# Interface mutations in a nanobody against a bacterial transcriptional repressor

The target was a bacterial transcriptional repressor, possibly a single domain of the full protein. Its modelled binding site was a largely helical surface, bordered by a short loop and strand residues.

Target sequence: MNRTHEAQWILDILTDRGQKITTPRQAMAQIIATRTGVFSPNEIIEDATGMDRVTVYRILDLFELLDIIHPVLTHHGEKHYEVHGTAHHHHIVCTGCEKTSCIDCTEKRKKAKGFTQLHHSVVFTGLCEHCSRI

Starting nanobody (VHH) sequence: QVQLVESGGGLVQAGASLRLSCAASGSISVSRAFFMGWYRQAPGKQRELVAAIFTSWGEINYADSVKGRFTISRDRAKNMVYLQMNSLKPEDTAVYYCNFDVLVNGRVIESWGQGTQVTVSS

In silico complex, binder last:
Amino acid sequence: MNRTHEAQWILDILTDRGQKITTPRQAMAQIIATRTGVFSPNEIIEDATGMDRVTVYRILDLFELLDIIHPVLTHHGEKHYEVHGTAHHHHIVCTGCEKTSCIDCTEKRKKAKGFTQLHHSVVFTGLCEHCSRI
Amino acid sequence: QVQLVESGGGLVQAGASLRLSCAASGSISVSRAFFMGWYRQAPGKQRELVAAIFTSWGEINYADSVKGRFTISRDRAKNMVYLQMNSLKPEDTAVYYCNFDVLVNGRVIESWGQGTQVTVSS
């Protein structure tokens, strides 16, 4: 399957916002577009073979500023991100090993007086089954 | 437009020191940049990172070849970024470029200076 199609929406955002489509940015778009949960910069660096750490961090900053990704929590001094516009759900993070999971959102509130475009983000923390056995 | 001007390059003997300066002007402030870095390019080679400040990450990064010899810093009041280069080697010979990422009106703009030549003779 050609992952370039999965990343096209990111490339469109870059172009619409006056950003150049460089080889590193295209590679990062492909890596980011397939993410469905919470991820850290180190996980992205591991996937971005042949790209130095500085380049990855610069592109993550760019993608955050363009609202392609957004921070959901900071753990051990490192931001963790989610791709913007994924299906709405909550996140849970293990405080022992940093394993992450998604939990379906049960919030039904769609209105607040005087506001439109309501959004919420919830992150639970806890211990996964493995870390709890210790 | 963002304008970056490098200065402080020159011809020196191996073992000497130089201090490069990068002056930012126009609508750009060192306080608002997300990335402030120095790159260098030797003839026939690709441009490589030398040192960088990431303000969003609070991190300073150095190429392995310059660790312990070079120090990057900034002066928010003077709108300047510096590269202190000590114990210079012939291998440090290159054009040195200052490079910023800044947010202007909802766009991220990457700006480069014109470069300053550093030549280290043996």

All structures and binding effects described here were computed, and none was measured. Numbering is sequential along each chain and follows no antibody scheme. Each candidate was made from, and compared with, the best design so far, termed the baseline.

In the starting model, target R58 formed salt bridges with binder D101 and E110 and hydrogen bonds with binder Y39 and N99. Binder F35 and F54 lay against this arginine and, with binder L49 and N61, covered target V54. Binder S56 and W57 hydrogen-bonded to target D61, while CDR3 reached target R17, Q19, L62 and L65.

## The helical face from target V54 to L65

Our model suggested that F35→T/V108→A hindered recognition of the target. In the baseline, F35 of CDR1 rested on target V54 and R58, while V108 of CDR3 contacted target L62 and L65 and made a backbone hydrogen bond to target Q19. Both mutations removed nonpolar surface, but the candidate could not be placed reliably, and the starting design was kept.

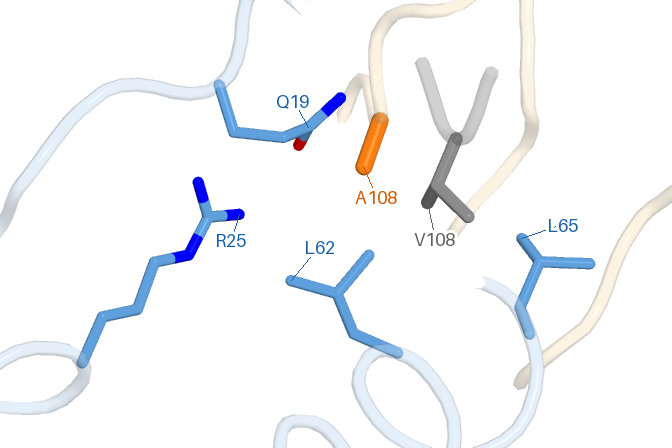
Binder V108→A near target Q19, R25, L62 and L65, with the old side chain gray, the new one orange and target residues blue. Each close-up shows one of several predicted models, with close polar atoms joined by dashes; the text goes by what most predictions agree on, which may be fewer bonds.

Per the model, binding after V108→I/E110→L moved sharply downward. Isoleucine enlarged the CDR3 side chain facing target L62 and L65, and leucine removed a carboxylate paired with target R58. Loss of that salt bridge was a plausible cause, although no dependable structure was obtained and the mutations were not tested separately.

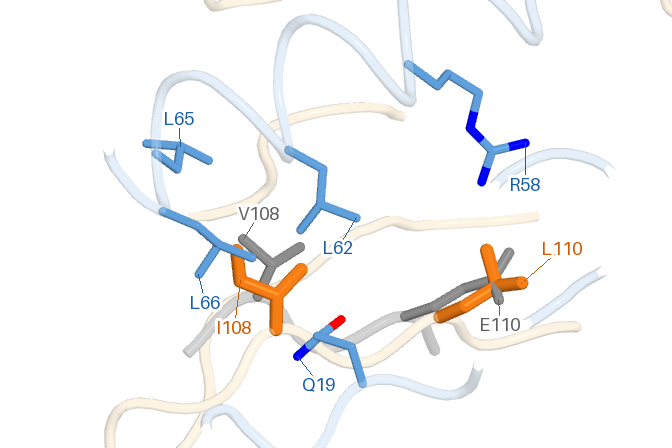
Binder V108→I/E110→L with target Q19, R58, L62, L65 and L66.

Checked in silico, F34→Y/W57→R looked like an upgrade and became the baseline. In CDR1, Y34 kept the contact with target L65 and also reached target D61. In CDR2, W57 had spread across target P41, Y57, L60, D61, K79 and Y81. The arginine instead lay along target Y57, formed a salt bridge with target D61 and hydrogen-bonded to target Y81. Charge pairing may have outweighed the lost packing, though the tyrosine could also have contributed.

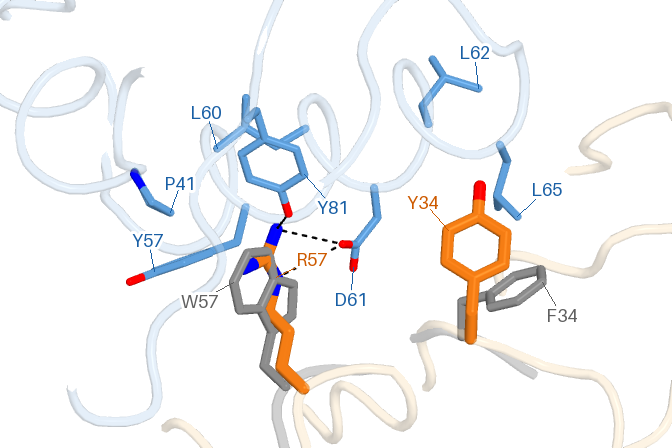
Binder F34→Y/W57→R with target P41, Y57, L60, D61, L62, L65 and Y81.

The calculation indicated that E59→I/V108→S would probably improve binding, and both mutations were carried forward. Binder E59 in CDR2 had only grazed target Y57, and I59 made no persistent contact. Binder S108 kept the backbone hydrogen bond to target Q19 but gave up the packing against target L62 and L65. The bond from binder S56 to target D61 also disappeared, so the contacts did not explain the gain.

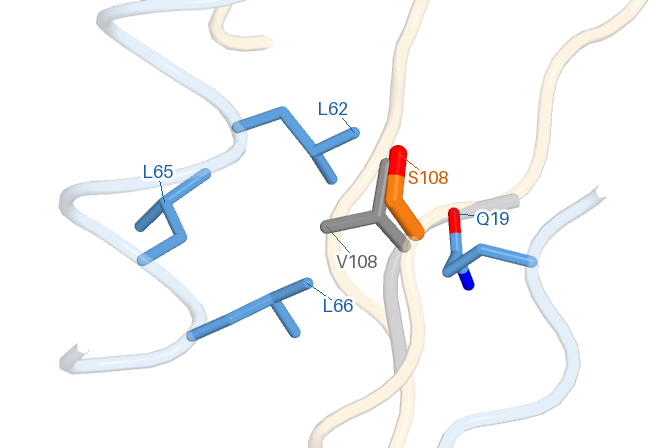
Binder V108→S with target Q19, L62, L65 and L66.

Compared with the baseline, R57→G/D101→S produced much looser predicted binding and was discarded. Binder R57 had paired with target D61, and binder D101 in CDR3 with target R58. Neither replacement carried a charge, and no trustworthy pose emerged, consistent with a need for complementary charges along this helix.

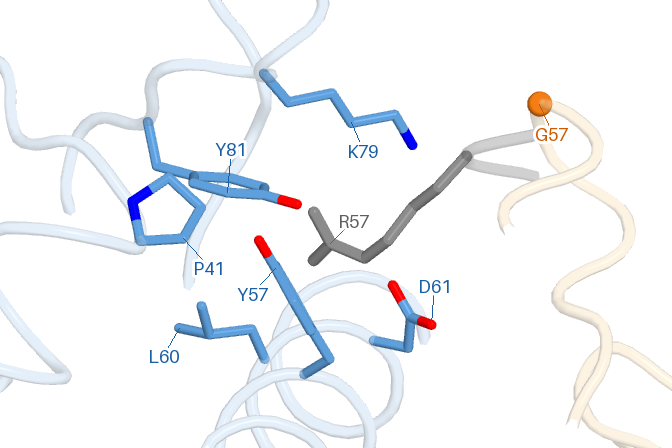
Binder R57→G, laid onto the earlier design's pose, with target P41, Y57, L60, D61, K79 and Y81.

## Target Y57 and the flanking CDR contacts

For I59→L/V104→I, predicted binding was up, and the candidate became the baseline. Binder L59 settled against target Y57, which isoleucine had not steadily engaged. Leucine branches farther from the backbone, which may have suited the approach to this ring. CDR3 position 104 had no lasting target contact before or after, although an indirect contribution could not be excluded.

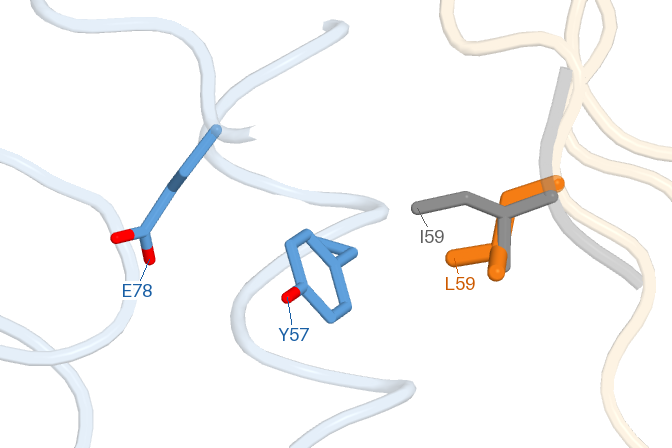
Binder I59→L with target Y57 and E78.

The model suggested that L59→I/S108→V weakened recognition, so neither reversion was kept. Binder position 59 lost its packing against target Y57. Binder S108 only brushed target Q19 and L62 in this baseline, whereas valine restored contact with target L62 and L65. The regained nonpolar contact either failed to offset the loss in CDR2 or was itself unhelpful.

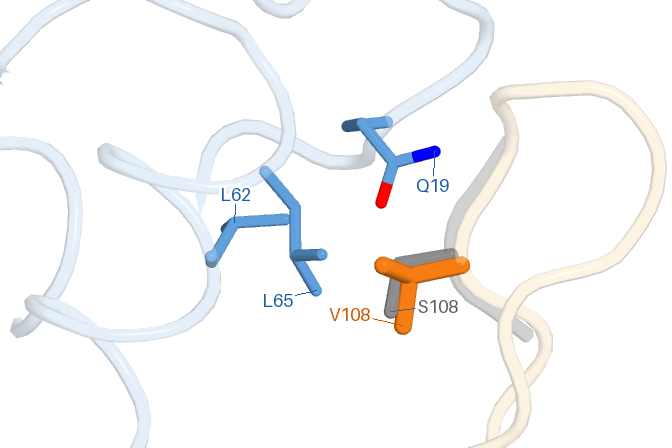
Binder S108→V with target Q19, L62 and L65.

After Y34→V/F54→L, modelled binding fell far below the baseline. Binder V34 no longer reached target D61 or L65, and binder L54 in CDR2 kept target V54 and Y57 but lost R58. Binder S56 gained a hydrogen bond to target D61, and binder L103 gained packing against it. These additions apparently could not replace the broad surfaces of the aromatic rings.

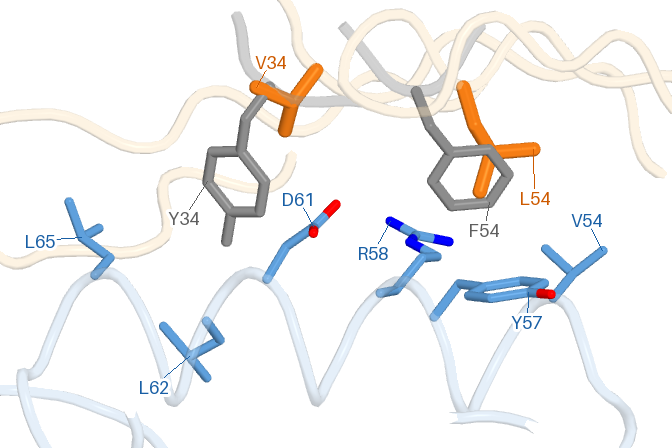
Binder Y34→V/F54→L with target V54, Y57, R58, D61, L62 and L65.

Evaluated in silico, F35→Y/R57→S appeared to be a large downgrade and was set aside. Tyrosine added a hydroxyl to the binder ring beside target V54 and R58. Serine, short and neutral, could not reproduce the salt bridge to target D61 and was unlikely to reach target Y81. That loss offered a reasonable explanation, but the candidate's placement was too uncertain to confirm it.

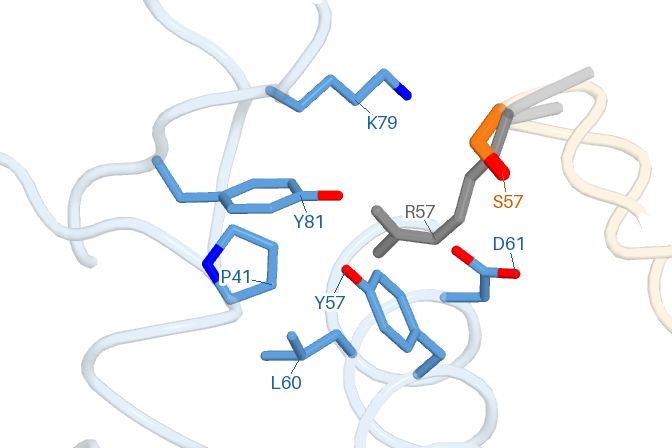
Binder R57→S with target P41, Y57, L60, D61, K79 and Y81.

## The surroundings of target V54 and R58

With D101→K/G106→D, binding was predicted to be severely compromised. Lysine put a positive charge where the binder had paired with target R58, which would be expected to cause repulsion. Aspartate added a side chain to a CDR3 glycine whose backbone had hydrogen-bonded to target R17. No convincing complex was found, and the baseline stood.

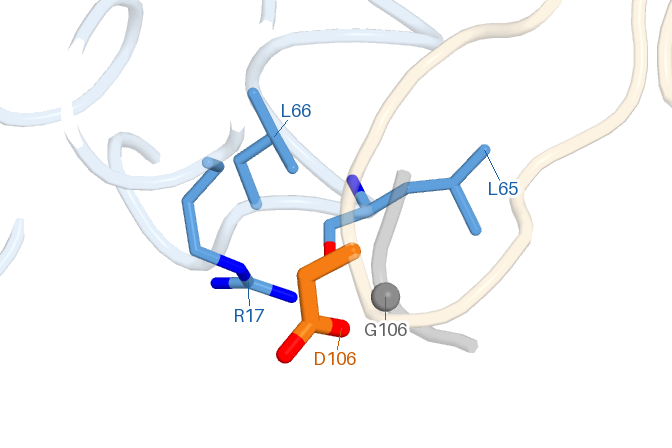
Binder G106→D, laid onto the earlier design's pose, with target R17, L65 and L66.

Relative to the baseline, F54→W/L59→Q gave far looser computed binding, with no well-defined pose. Binder F54 had fitted against target V54, Y57 and R58, and binder L59 against target Y57. The larger indole may have been a poor fit, while the polar glutamine may have been a poorer partner for the tyrosine ring.

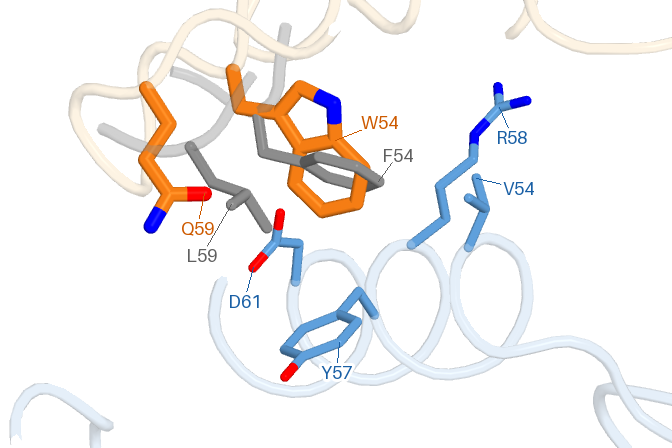
Binder F54→W/L59→Q with target V54, Y57, R58 and D61.

The prediction for F54→V/R107→H was that binding was sharply down. Valine removed the binder ring that spanned target V54, Y57 and R58. Histidine shortened a CDR3 side chain that had hydrogen-bonded to the backbone of target G18. Either change could have mattered, and the new contacts could not be assigned.

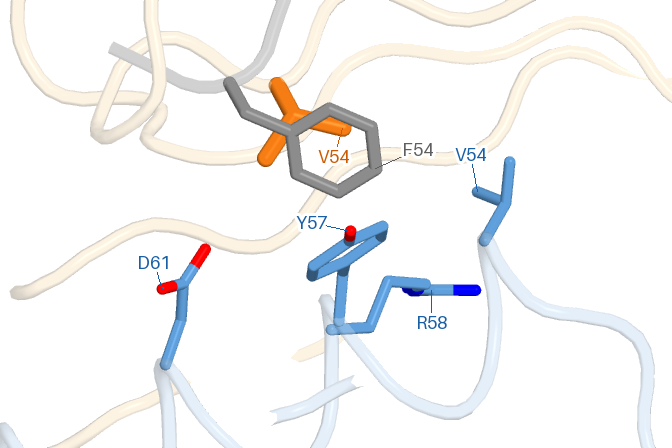
Binder F54→V with target V54, Y57, R58 and D61.

Our model indicated that Y34→V/F54→I impaired recognition. Binder V34 again lost target D61 and L65, and binder I54 retained only target V54, while binder S56 regained its hydrogen bond to target D61. This reinforced the apparent value of the aromatic pair. The contacts did not explain why the penalty was milder than for Y34→V/F54→L.

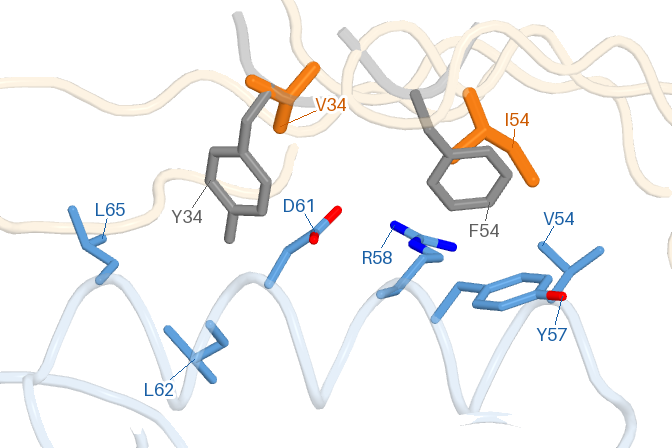
Binder Y34→V/F54→I with target V54, Y57, R58, D61, L62 and L65.

According to the model, binding after F35→I/N99→H moved steeply downward, leaving the baseline unchanged. Both binder residues had engaged target R58, F35 by packing and N99 of CDR3 by a hydrogen bond. Removing the flat ring and enlarging the polar partner may have disrupted the fit around the arginine, though no reliable structure was available to show this.

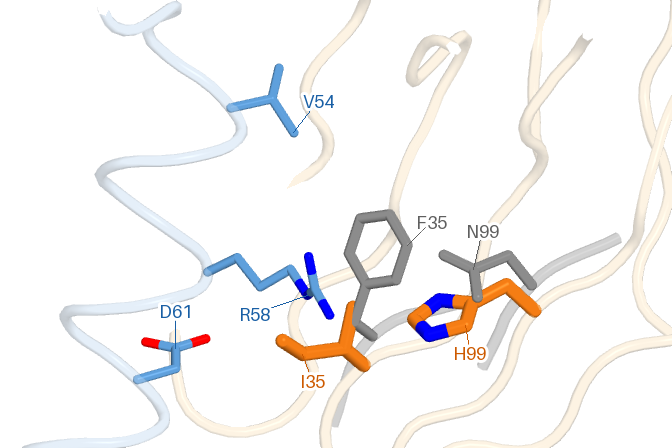
Binder F35→I/N99→H with target V54, R58 and D61.

## Target R17 to Q19 and the neighbouring helical face

In silico, N61→S/S108→G looked like a downgrade and was not retained. Binder position 61 in CDR2 made only glancing contact with target V54 before and after, as did binder position 108 with target Q19 and L62. The contacts therefore offered no explanation, although glycine might have made CDR3 more flexible.

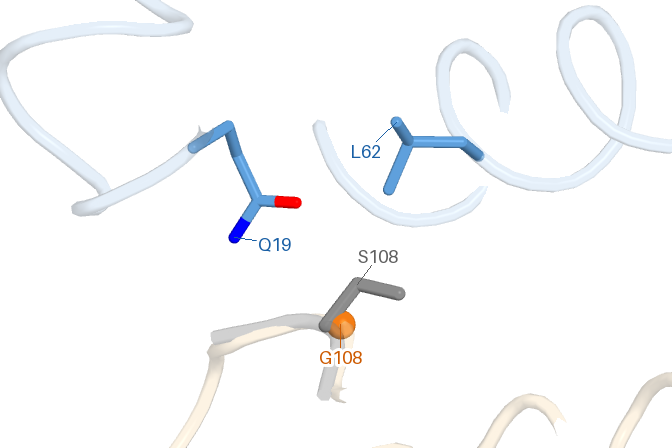
Binder S108→G with target Q19 and L62.

The calculation indicated that G106→A/S108→T would probably compromise binding severely. Binder T108 hydrogen-bonded to target Q19 through both backbone and side chain and lay against target L62 and L65. Binder A106, however, lost the backbone hydrogen bond to target R17 and merely skimmed that residue. Glycine may have allowed a loop shape that alanine disfavored, but the threonine could not be cleared of a role.

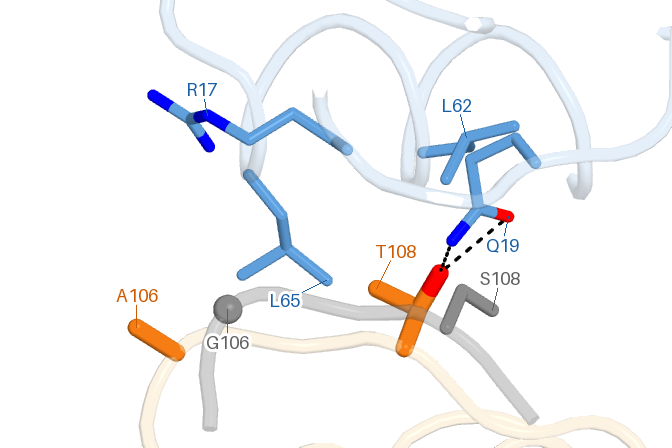
Binder G106→A/S108→T with target R17, Q19, L62 and L65.

Against the baseline, F35→Y/T55→P produced tighter predicted binding, and both mutations were adopted. Binder Y35 preserved the packing against target V54 and R58, and binder R107 gained contact with target R17. CDR2 position 55 had no stable target contact in either form, so proline may have acted by stiffening the loop. Neither mutation could be credited alone, but the result suggested that R57→S had driven the earlier loss with F35→Y/R57→S.

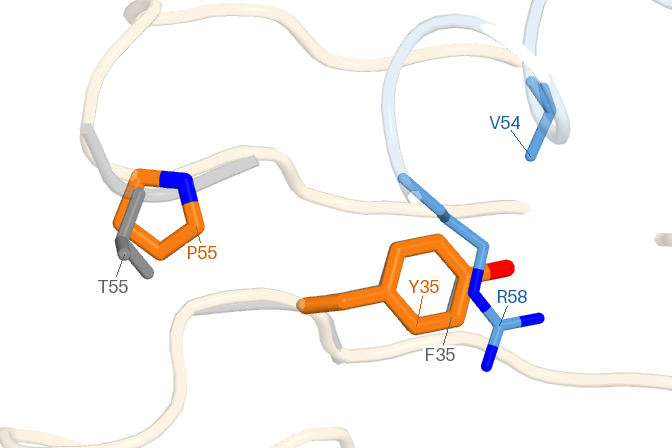
Binder F35→Y/T55→P with target V54 and R58.

For L59→I/R107→E, computed binding was down, and the baseline was kept. This time binder I59 remained against target Y57, whereas binder E107 hardly reached target R17, along which the arginine had lain. Glutamate formed no salt bridge there despite its complementary charge. Reach may have mattered more than charge at this position, although a subtler cost from isoleucine remained possible.

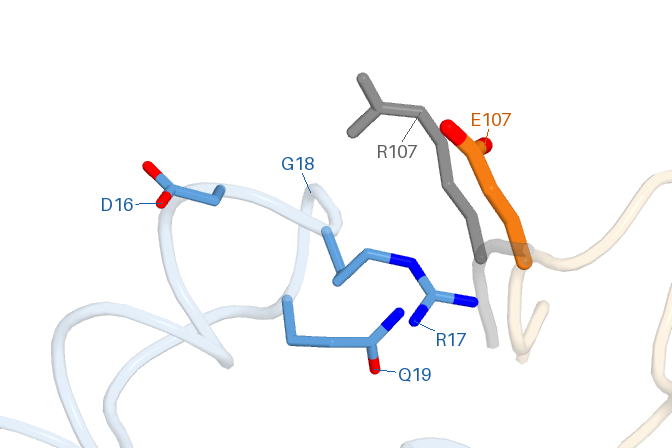
Binder R107→E with target D16, R17, G18 and Q19.

## The complete interface

The best design carried F34→Y/F35→Y/T55→P/W57→R/E59→L/V104→I/V108→S. It was predicted to bind far better than the starting nanobody, and its interface was modelled with confidence.

Final sequence: QVQLVESGGGLVQAGASLRLSCAASGSISVSRAYYMGWYRQAPGKQRELVAAIFPSRGLINYADSVKGRFTISRDRAKNMVYLQMNSLKPEDTAVYYCNFDVLINGRSIESWGQGTQVTVSS

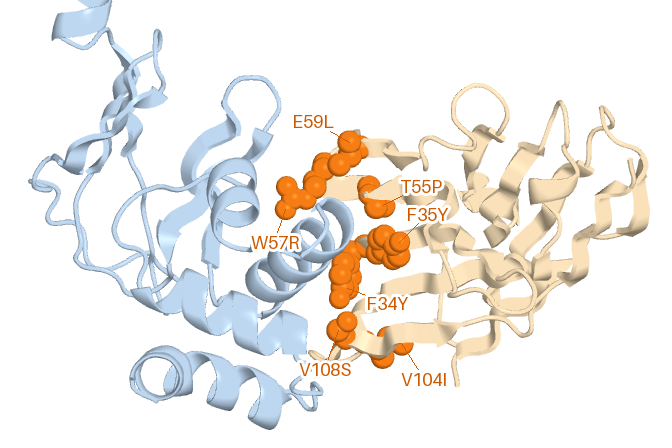
The final complex, with the target pale blue, the binder pale orange and side chains that differ from the start as orange spheres.

The predictions favored a binder that matched the charges of the target helix and surrounded them with aromatic rings. Target R58 was best served by acidic binder residues at 101 and 110, hydrogen bonds from binder Y39 and N99, and packing from binder Y35 and F54, which also covered target V54. On the acidic side, the favored arrangement had binder R57 pairing with target D61 and bonding to target Y81, while binder Y34 lay across target D61, L62 and L65. At the margins, the preferred binder had L59 against target Y57, R107 against target R17, the S108 backbone bonded to target Q19, glycine at 106 and proline at 55.

Because mutations came in pairs, these single-position preferences remain inferences. The predictions disfavored candidates that neutralized or reversed the binder charges at 57, 101, 107 or 110, removed the rings at 34 or 35, or replaced F54 with an aliphatic residue or tryptophan. Candidates that restored nonpolar packing at binder position 108 also fared worse, so added contact alone was a poor guide. The features to preserve were charge pairing and well-fitted rings around target R58 and D61.